A phenylalanine lies among tyrosine, leucine and methionine side chains on one helix of the target, a response regulator from Adhaeribacter. This helix and the nearby loops form the site considered here for an 86-residue minibinder. All structures and changes in binding are computed predictions, not laboratory measurements.

Target sequence: MPMIPQVFIIDDDEMSCYLTRFMLKLQQAASDIVTYFDAEEALKAIETGLEQGNLPNLILLDLNMPHLDGWEFLDALAPLEEKLTNKLKIFILTSSVDPYDEERSRAYSLVSGFLPKPLSAETANLFKQQFGVNNNE

Starting binder sequence: MSLKEEVIEFRDKVIKFLKEKFSKSNYKQLDQIRAQLLESIDNLEGAEDFIITQIEVLEDKGDENYEELLEEGKELLKKVREEKRQ

This is the structural model for those sequences.
């Protein structure tokens, strides 16, 4: 089963990041996993990556973060939406599954799903099937 | 002690290490993952994949405090691979 070339985890909670990374590794879902504890740093990486043609295939985004929260991160991406469409997908991965937040997330075209923590083995395998690429090079 | 029981004990040691490393706010998530891991280690192939993954996580942390647990993982991997060859 081919692997996802690159995943960003954007979450200020170190344990949550390790648990998410752990499940992705256990399912052999991703070749490169990059963790950002600060959403502003992730935003800069996306902007730089867009210019250089080097974007993650998948972003796992927490909502509750200091300084720049997940909603503010998504708002900051809105001006770049046309350039990012069909190049990356975002799944919100949050400890608090609130129907209001889930409905709000549907307003963001780059957001493909709204998921509870922890990342399950089933979901990691679905990501592998959906975003995995053949790397027999 | 059976090989499966050794793998389960190793899982629990890694979980304990992660709990010592991180705040109590994450313990529910970690316990949910622990339950999912029990299903994945029902057979020798699953056990091998699990142990390889734990070794990778322990090596990624890069902390001298984990060397003993890392060596336990490596020894257990050898046992699982030997059992698979039978």
């Amino acid at each position: 089963m081919p692997m996802i070339p690159q995943v960003f985890i954007i979450d200020d909670d170190e344990m949550s990041c390790y648990l998410t990374r752990f499940m992705l590794k256990l399912q052999q879902a991703a070749s490169d996993i990059v963790t950002y504890f600060d959403a502003e740093e992730a935003l800069k990486a996306i902007e730089t990556g867009l210019e250089q043609g080097n974007l993650p295939n998948l972003i796992l985004l927490d909502l509750n973060m200091p300084h720049l929260d997940g909603w503010e991160f998504l708002d900051a991406l809105a001006p770049l939406e046309e350039k990012l469409t069909n190049k990356l997908k975002i799944f919100i991965l949050t400890s608090s599954v609130d129907p209001y937040d889930e409905e709000r997330s549907r307003a963001y075209s780059l957001v493909s799903g709204f998921l509870p923590k922890p990342l399950s083995a089933e979901t990691a395998n679905l990501f592998k099937q959906q975003f995995g690429v053949n790397n027999n090079e | 002690m059976s090989l499966k029981e050794e793998v389960i004990e190793f899982r629990d040691k890694v979980i304990k290490f992660l709990k010592e490393k991180f705040s109590k706010s994450n313990y529910k998530q970690l316990d949910q993952i622990r339950a999912q891991l029990l299903e994945s280690i029902d057979n020798l192939e699953g056990a091998e994949d699990f142990i390889i993954t734990q070794i990778e996580v322990l090596e990624d942390k890069g902390d001298e405090n984990y060397e003993e647990l890392l060596e336990e993982g490596k020894e257990l991997l050898k046992k699982v691979r030997e059992e698979k060859r039978q």

Each variant carries one substitution in the binder and is compared with the baseline, the best design up to that point.

L30→M alters the binder's second helix. The starting design has no reliable placement on the target, so L30 has no assignable contacts. Judged against this baseline, the variant's predicted hold is looser. Its placement is also uncertain, leaving no structural explanation.

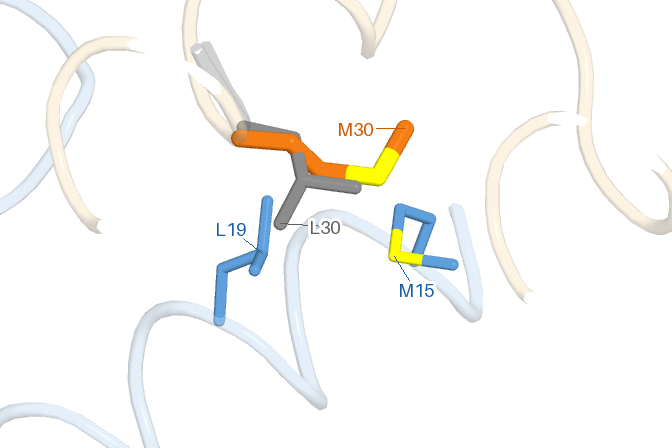
L30→M near target M15 and L19, with the old side chain in gray, the new one in orange and target residues in blue. These views use one predicted model apiece and draw its polar contacts as dashes; only those that persist from model to model count as bonds in the text.

F22→L replaces a binder loop residue whose partners are likewise undefined. Predicted binding after the substitution is weaker. The binder still finds no dependable position, and the starting design remains the baseline.

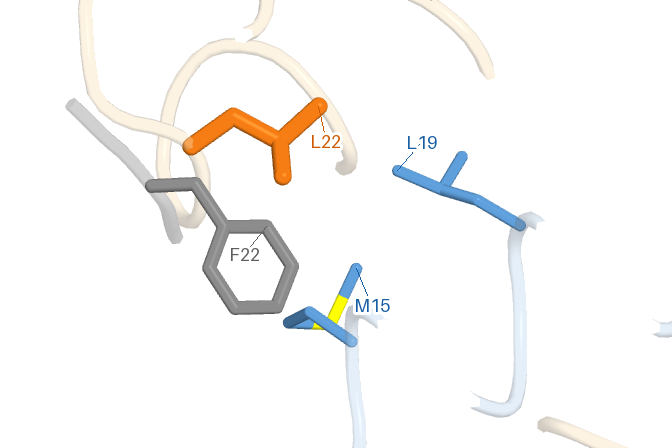
F22→L near target M15 and L19, with the old binder superposed on the new pose.

I33→F puts an aromatic ring on the second helix, in place of an isoleucine with no assignable contacts. Following this substitution, the target is predicted to be bound far better than by the baseline. The complex is now well defined, with binder F33 against target L19, F22 and M23. The broad ring probably covers this hydrophobic patch as the smaller, branched isoleucine cannot. This variant becomes the baseline.

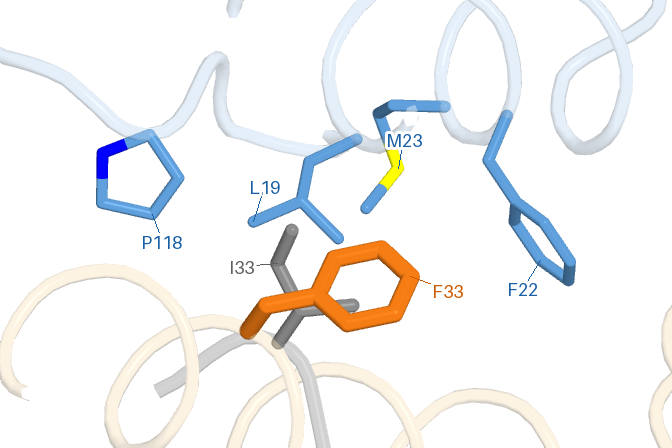
I33→F with target L19, F22, M23 and P118.

Q54→S shortens a third-helix residue that hydrogen-bonds to target Y18 and rests against target F22. The substitution should make binding little different. Serine loses the hydrogen bond and only grazes target F22, while binder D49 gains a hydrogen bond to target Q28. Either the glutamine's contacts are dispensable or the new bond offsets them. The baseline keeps Q54.

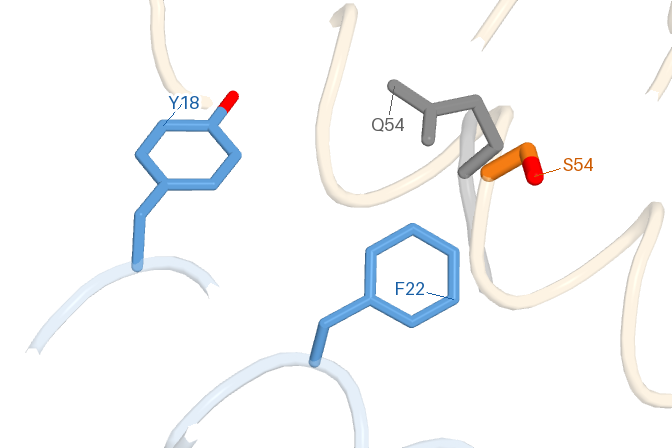
Q54→S with target Y18 and F22.

F22→E places an acid in the binder loop, where the phenylalanine lies against target E14, M15 and Y18. If it is introduced, binding is expected to weaken sharply. Of those partners the glutamate keeps only M15, and it sits close to target D13. Binder L18 gains contact with target M15, but binder S25 and Q29 lose their packing against target M15 and S16, respectively. Lost aromatic contact and repulsion between the acids probably both contribute.

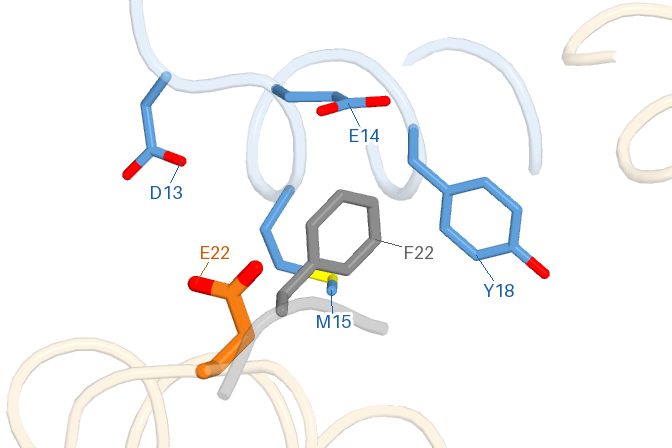
F22→E with target D13, E14, M15 and Y18.

F22→H exchanges the same ring, beside target E14, M15 and Y18, for a smaller, more polar one. In the model, this renders the binder much less sticky toward the target. Histidine retains only M15, although binder F33 adds a contact with target P118. A negative charge is apparently not needed for a large loss here.

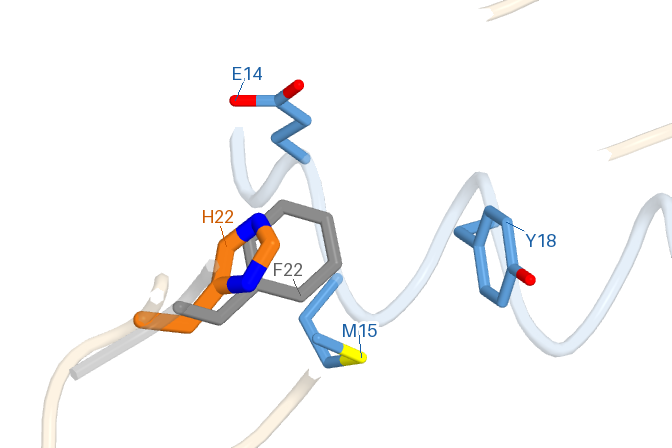
F22→H with target E14, M15 and Y18.

L30→F enlarges a binder leucine seated against target M15 and L19. Relative to the baseline, the variant's computed hold is far looser. The ring only brushes those two residues, while binder F33 gains target P118. The space seems to suit the shape of leucine better than a bulky, flat ring.

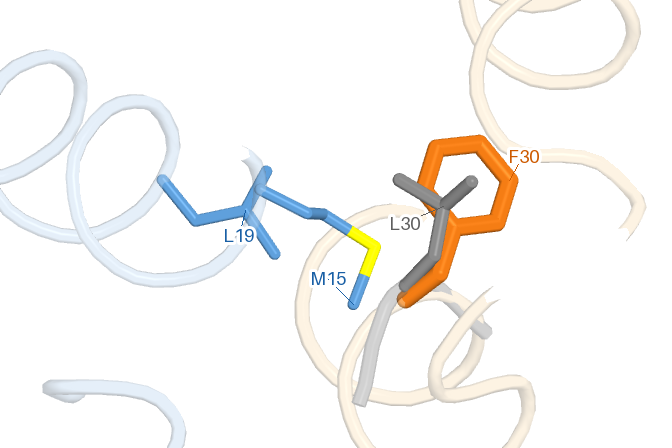
L30→F with target M15 and L19.

F22→S removes the binder ring that spans target E14, M15 and Y18. Modelled binding is then much weaker. Serine touches only M15. Binder L18 and N26 also come against that methionine, while binder S25 leaves it and binder Q29 loses its packing against target S16. Glutamate, histidine and serine all give up target E14 and Y18, suggesting that this position needs a large nonpolar surface.

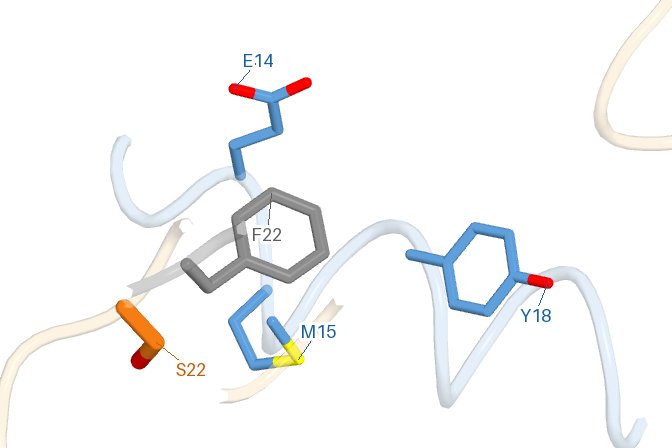
F22→S with target E14, M15 and Y18.

Q54→L puts a nonpolar side chain where glutamine bonds to target Y18 and contacts target F22. With this substitution, the target is predicted to be bound far worse than by the baseline. Leucine keeps the F22 contact but cannot form the hydrogen bond. Elsewhere, binder N26 bonds to target D13 and replaces binder S25 against target M15, and binder F33 reaches target P118. Since serine loses the same bond at little cost, the likelier problem is nonpolar bulk that shifts the interface.

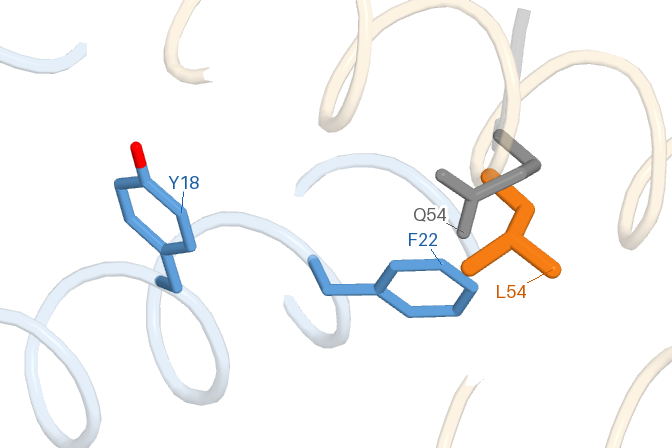
Q54→L with target Y18 and F22.

L37→A trims a second-helix leucine that only skims target F22 and L26. This should make binding much weaker. Alanine skims the same residues, so direct contacts do not explain the loss, but binder F22 no longer lies against target Y18. The leucine may support the binder's own helical packing and thereby position other residues.

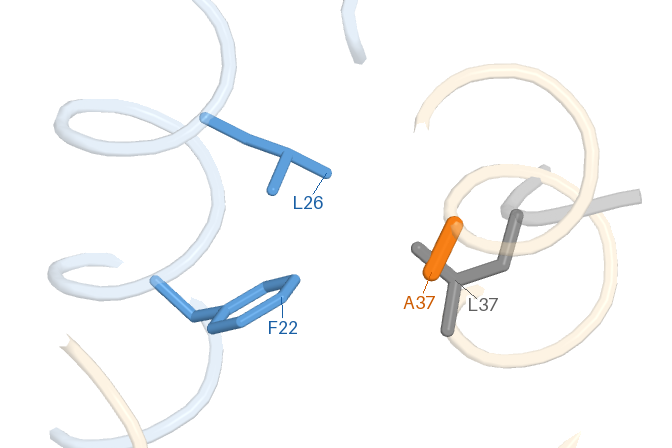
L37→A with target F22 and L26.

S25→M lengthens a binder loop residue that touches target M15. If methionine is introduced here, predicted binding falls steeply. The new side chain makes no consistent contact with the target. A small residue probably lets the loop fit closely around target M15.

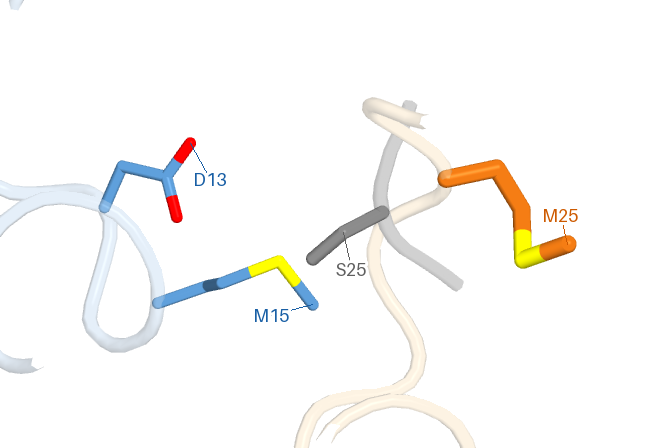
S25→M with target D13 and M15.

L18→Q replaces a first-helix leucine that rests on target Y18. The substitution is computed to leave the binder far less sticky. Glutamine still touches Y18, but binder F22 loses that tyrosine, binder S25 loses target M15, and the salt bridge from binder D60 to target R21 disappears. New contacts from binder N26 to target D13 and M15 do not compensate. A polar amide plausibly unsettles the hydrophobic cluster around the tyrosine.

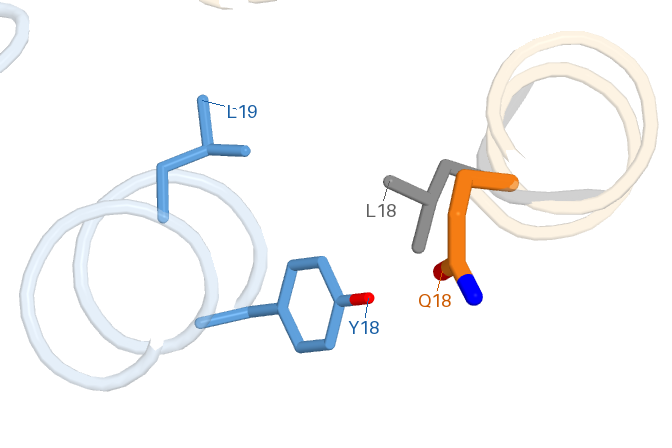
L18→Q with target Y18 and L19.

Q54→M offers a flexible nonpolar chain in place of the glutamine that contacts target Y18 and F22. Compared with the baseline, the variant's predicted grip is looser. Methionine keeps target F22 and binder F33 gains target P118, but the hydrogen bond to Y18 and the salt bridge from binder D60 to target R21 are lost. The penalty is milder than with leucine, perhaps because an unbranched chain adapts more readily.

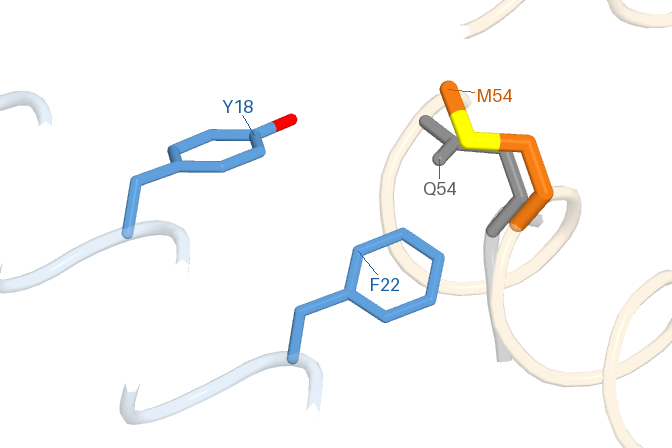
Q54→M with target Y18 and F22.

D60→W replaces the third-helix aspartate that lies against target R21 and forms a salt bridge with it. Expected binding after the substitution is weaker. Tryptophan contacts target R21 and T35, but the added surface apparently does not repay the lost charge pair.

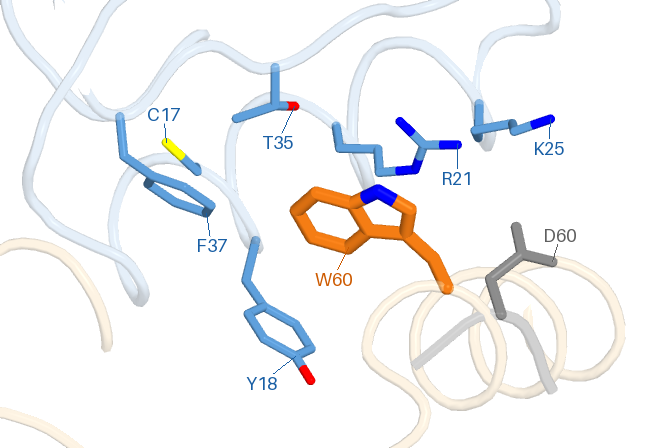
D60→W with target R21, T35 and neighbouring residues.

F33→K puts a charge where the binder's ring covers target L19, F22 and M23. Following this substitution, the target is modelled as bound far worse than by the baseline. The binder no longer has a reliable placement, as with isoleucine here. The ring thus appears to anchor the complex, on a patch where burying a charged amine would be costly.

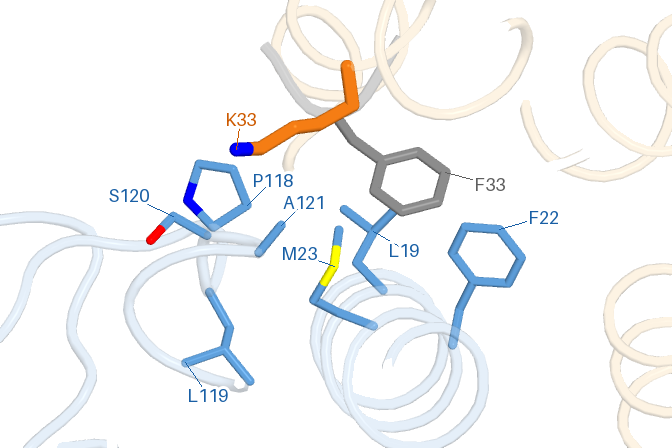
F33→K with target L19, F22, M23 and P118 through A121.

S40→Q extends a second-helix serine that scarcely reaches target L26. Adding it to the binder should make binding tighter. Glutamine lies against L26 and hydrogen-bonds to target Q27. Its length probably closes the gap, presenting methylene groups to the leucine and an amide to the polar neighbour. This variant, carrying I33→F and S40→Q, becomes the baseline.

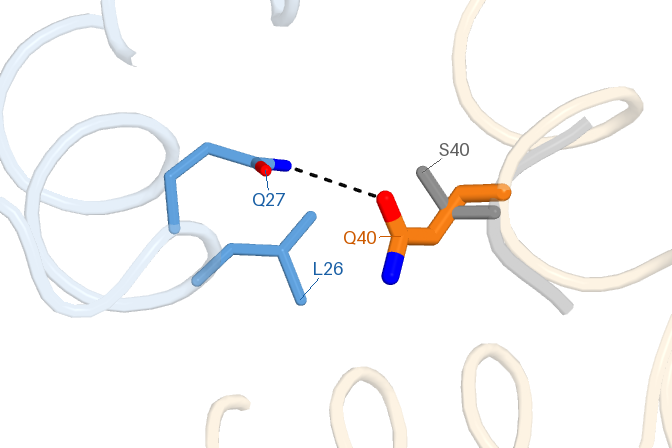
S40→Q with target L26 and Q27.

T53→A shrinks a third-helix threonine that sits among target F22, K25 and L26. If it is introduced, binding is predicted to weaken greatly. Alanine touches the same residues, and binder D49 gains a hydrogen bond to target Q28, so the pattern of contacts does not account for the loss. Threonine may simply fill the space more completely.

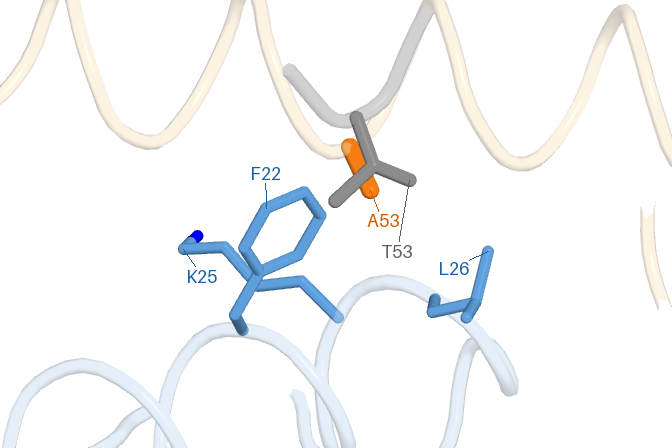
T53→A with target F22, K25 and L26.

D60→E lengthens the binder acid paired with target R21. In the model, this renders the binder about as sticky as before. Glutamate forms salt bridges with both target R21 and K25. The additional pair may bring little because such bridges compete with water and restrain flexible side chains. The baseline keeps D60.

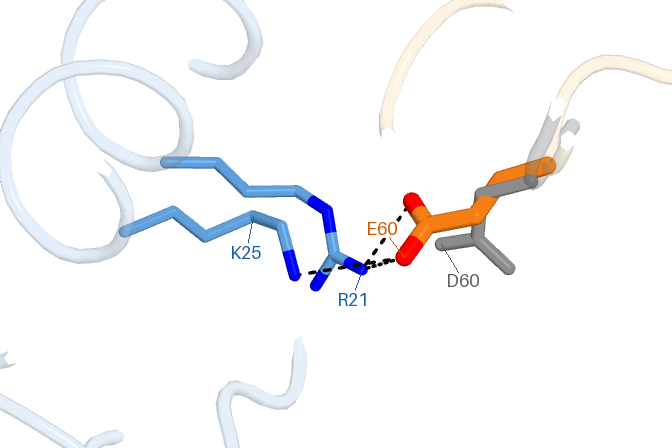
D60→E with target R21 and K25.

The best design overall carries I33→F and S40→Q. It has a confidently modelled interface and is predicted to bind far better than the starting design.

Final binder sequence: MSLKEEVIEFRDKVIKFLKEKFSKSNYKQLDQFRAQLLEQIDNLEGAEDFIITQIEVLEDKGDENYEELLEEGKELLKKVREEKRQ

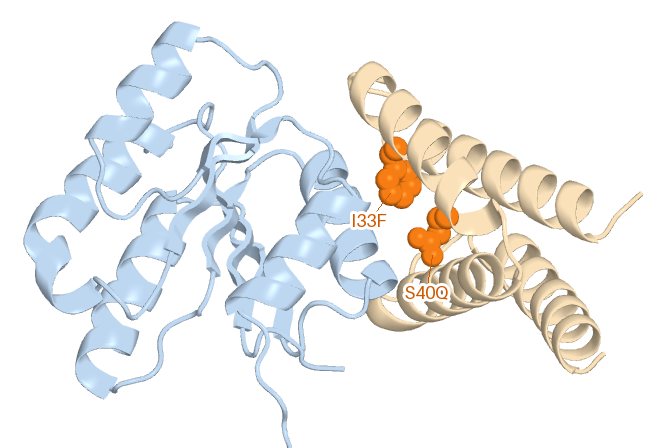
The whole final complex, with the target in pale blue, the binder in pale orange and the side chains that differ from the start as orange spheres.

The predictions favor a binder that closely covers the nonpolar face of the target helix running from M15 to L26. The main anchor is phenylalanine at binder position 33, against target L19, F22 and M23. Binder L18, F22 and L30, with the small S25, enclose target M15, Y18 and L19. Binder T53 is strongly preferred to alanine beside target F22, K25 and L26, as is binder L37, possibly as structural support. Binder F50 and V57 also meet the target's aromatic rings, and binder Q29, Q32 and Q36 line target K117 through A121, but these positions are untested.

Around this core, the predictions favor polar residues: glutamine at binder position 40 to reach target L26 and Q27, glutamine or serine at 54, and either acid at 60 opposite target R21. In the binder, they disfavor lysine or isoleucine at 33, smaller or polar replacements at 22, an amide at 18, nonpolar chains at 54, and added bulk in the form of methionine at 25, phenylalanine at 30 or tryptophan at 60. What the predictions reward is a side chain that fits its position, and greater size or hydrophobicity alone is not enough.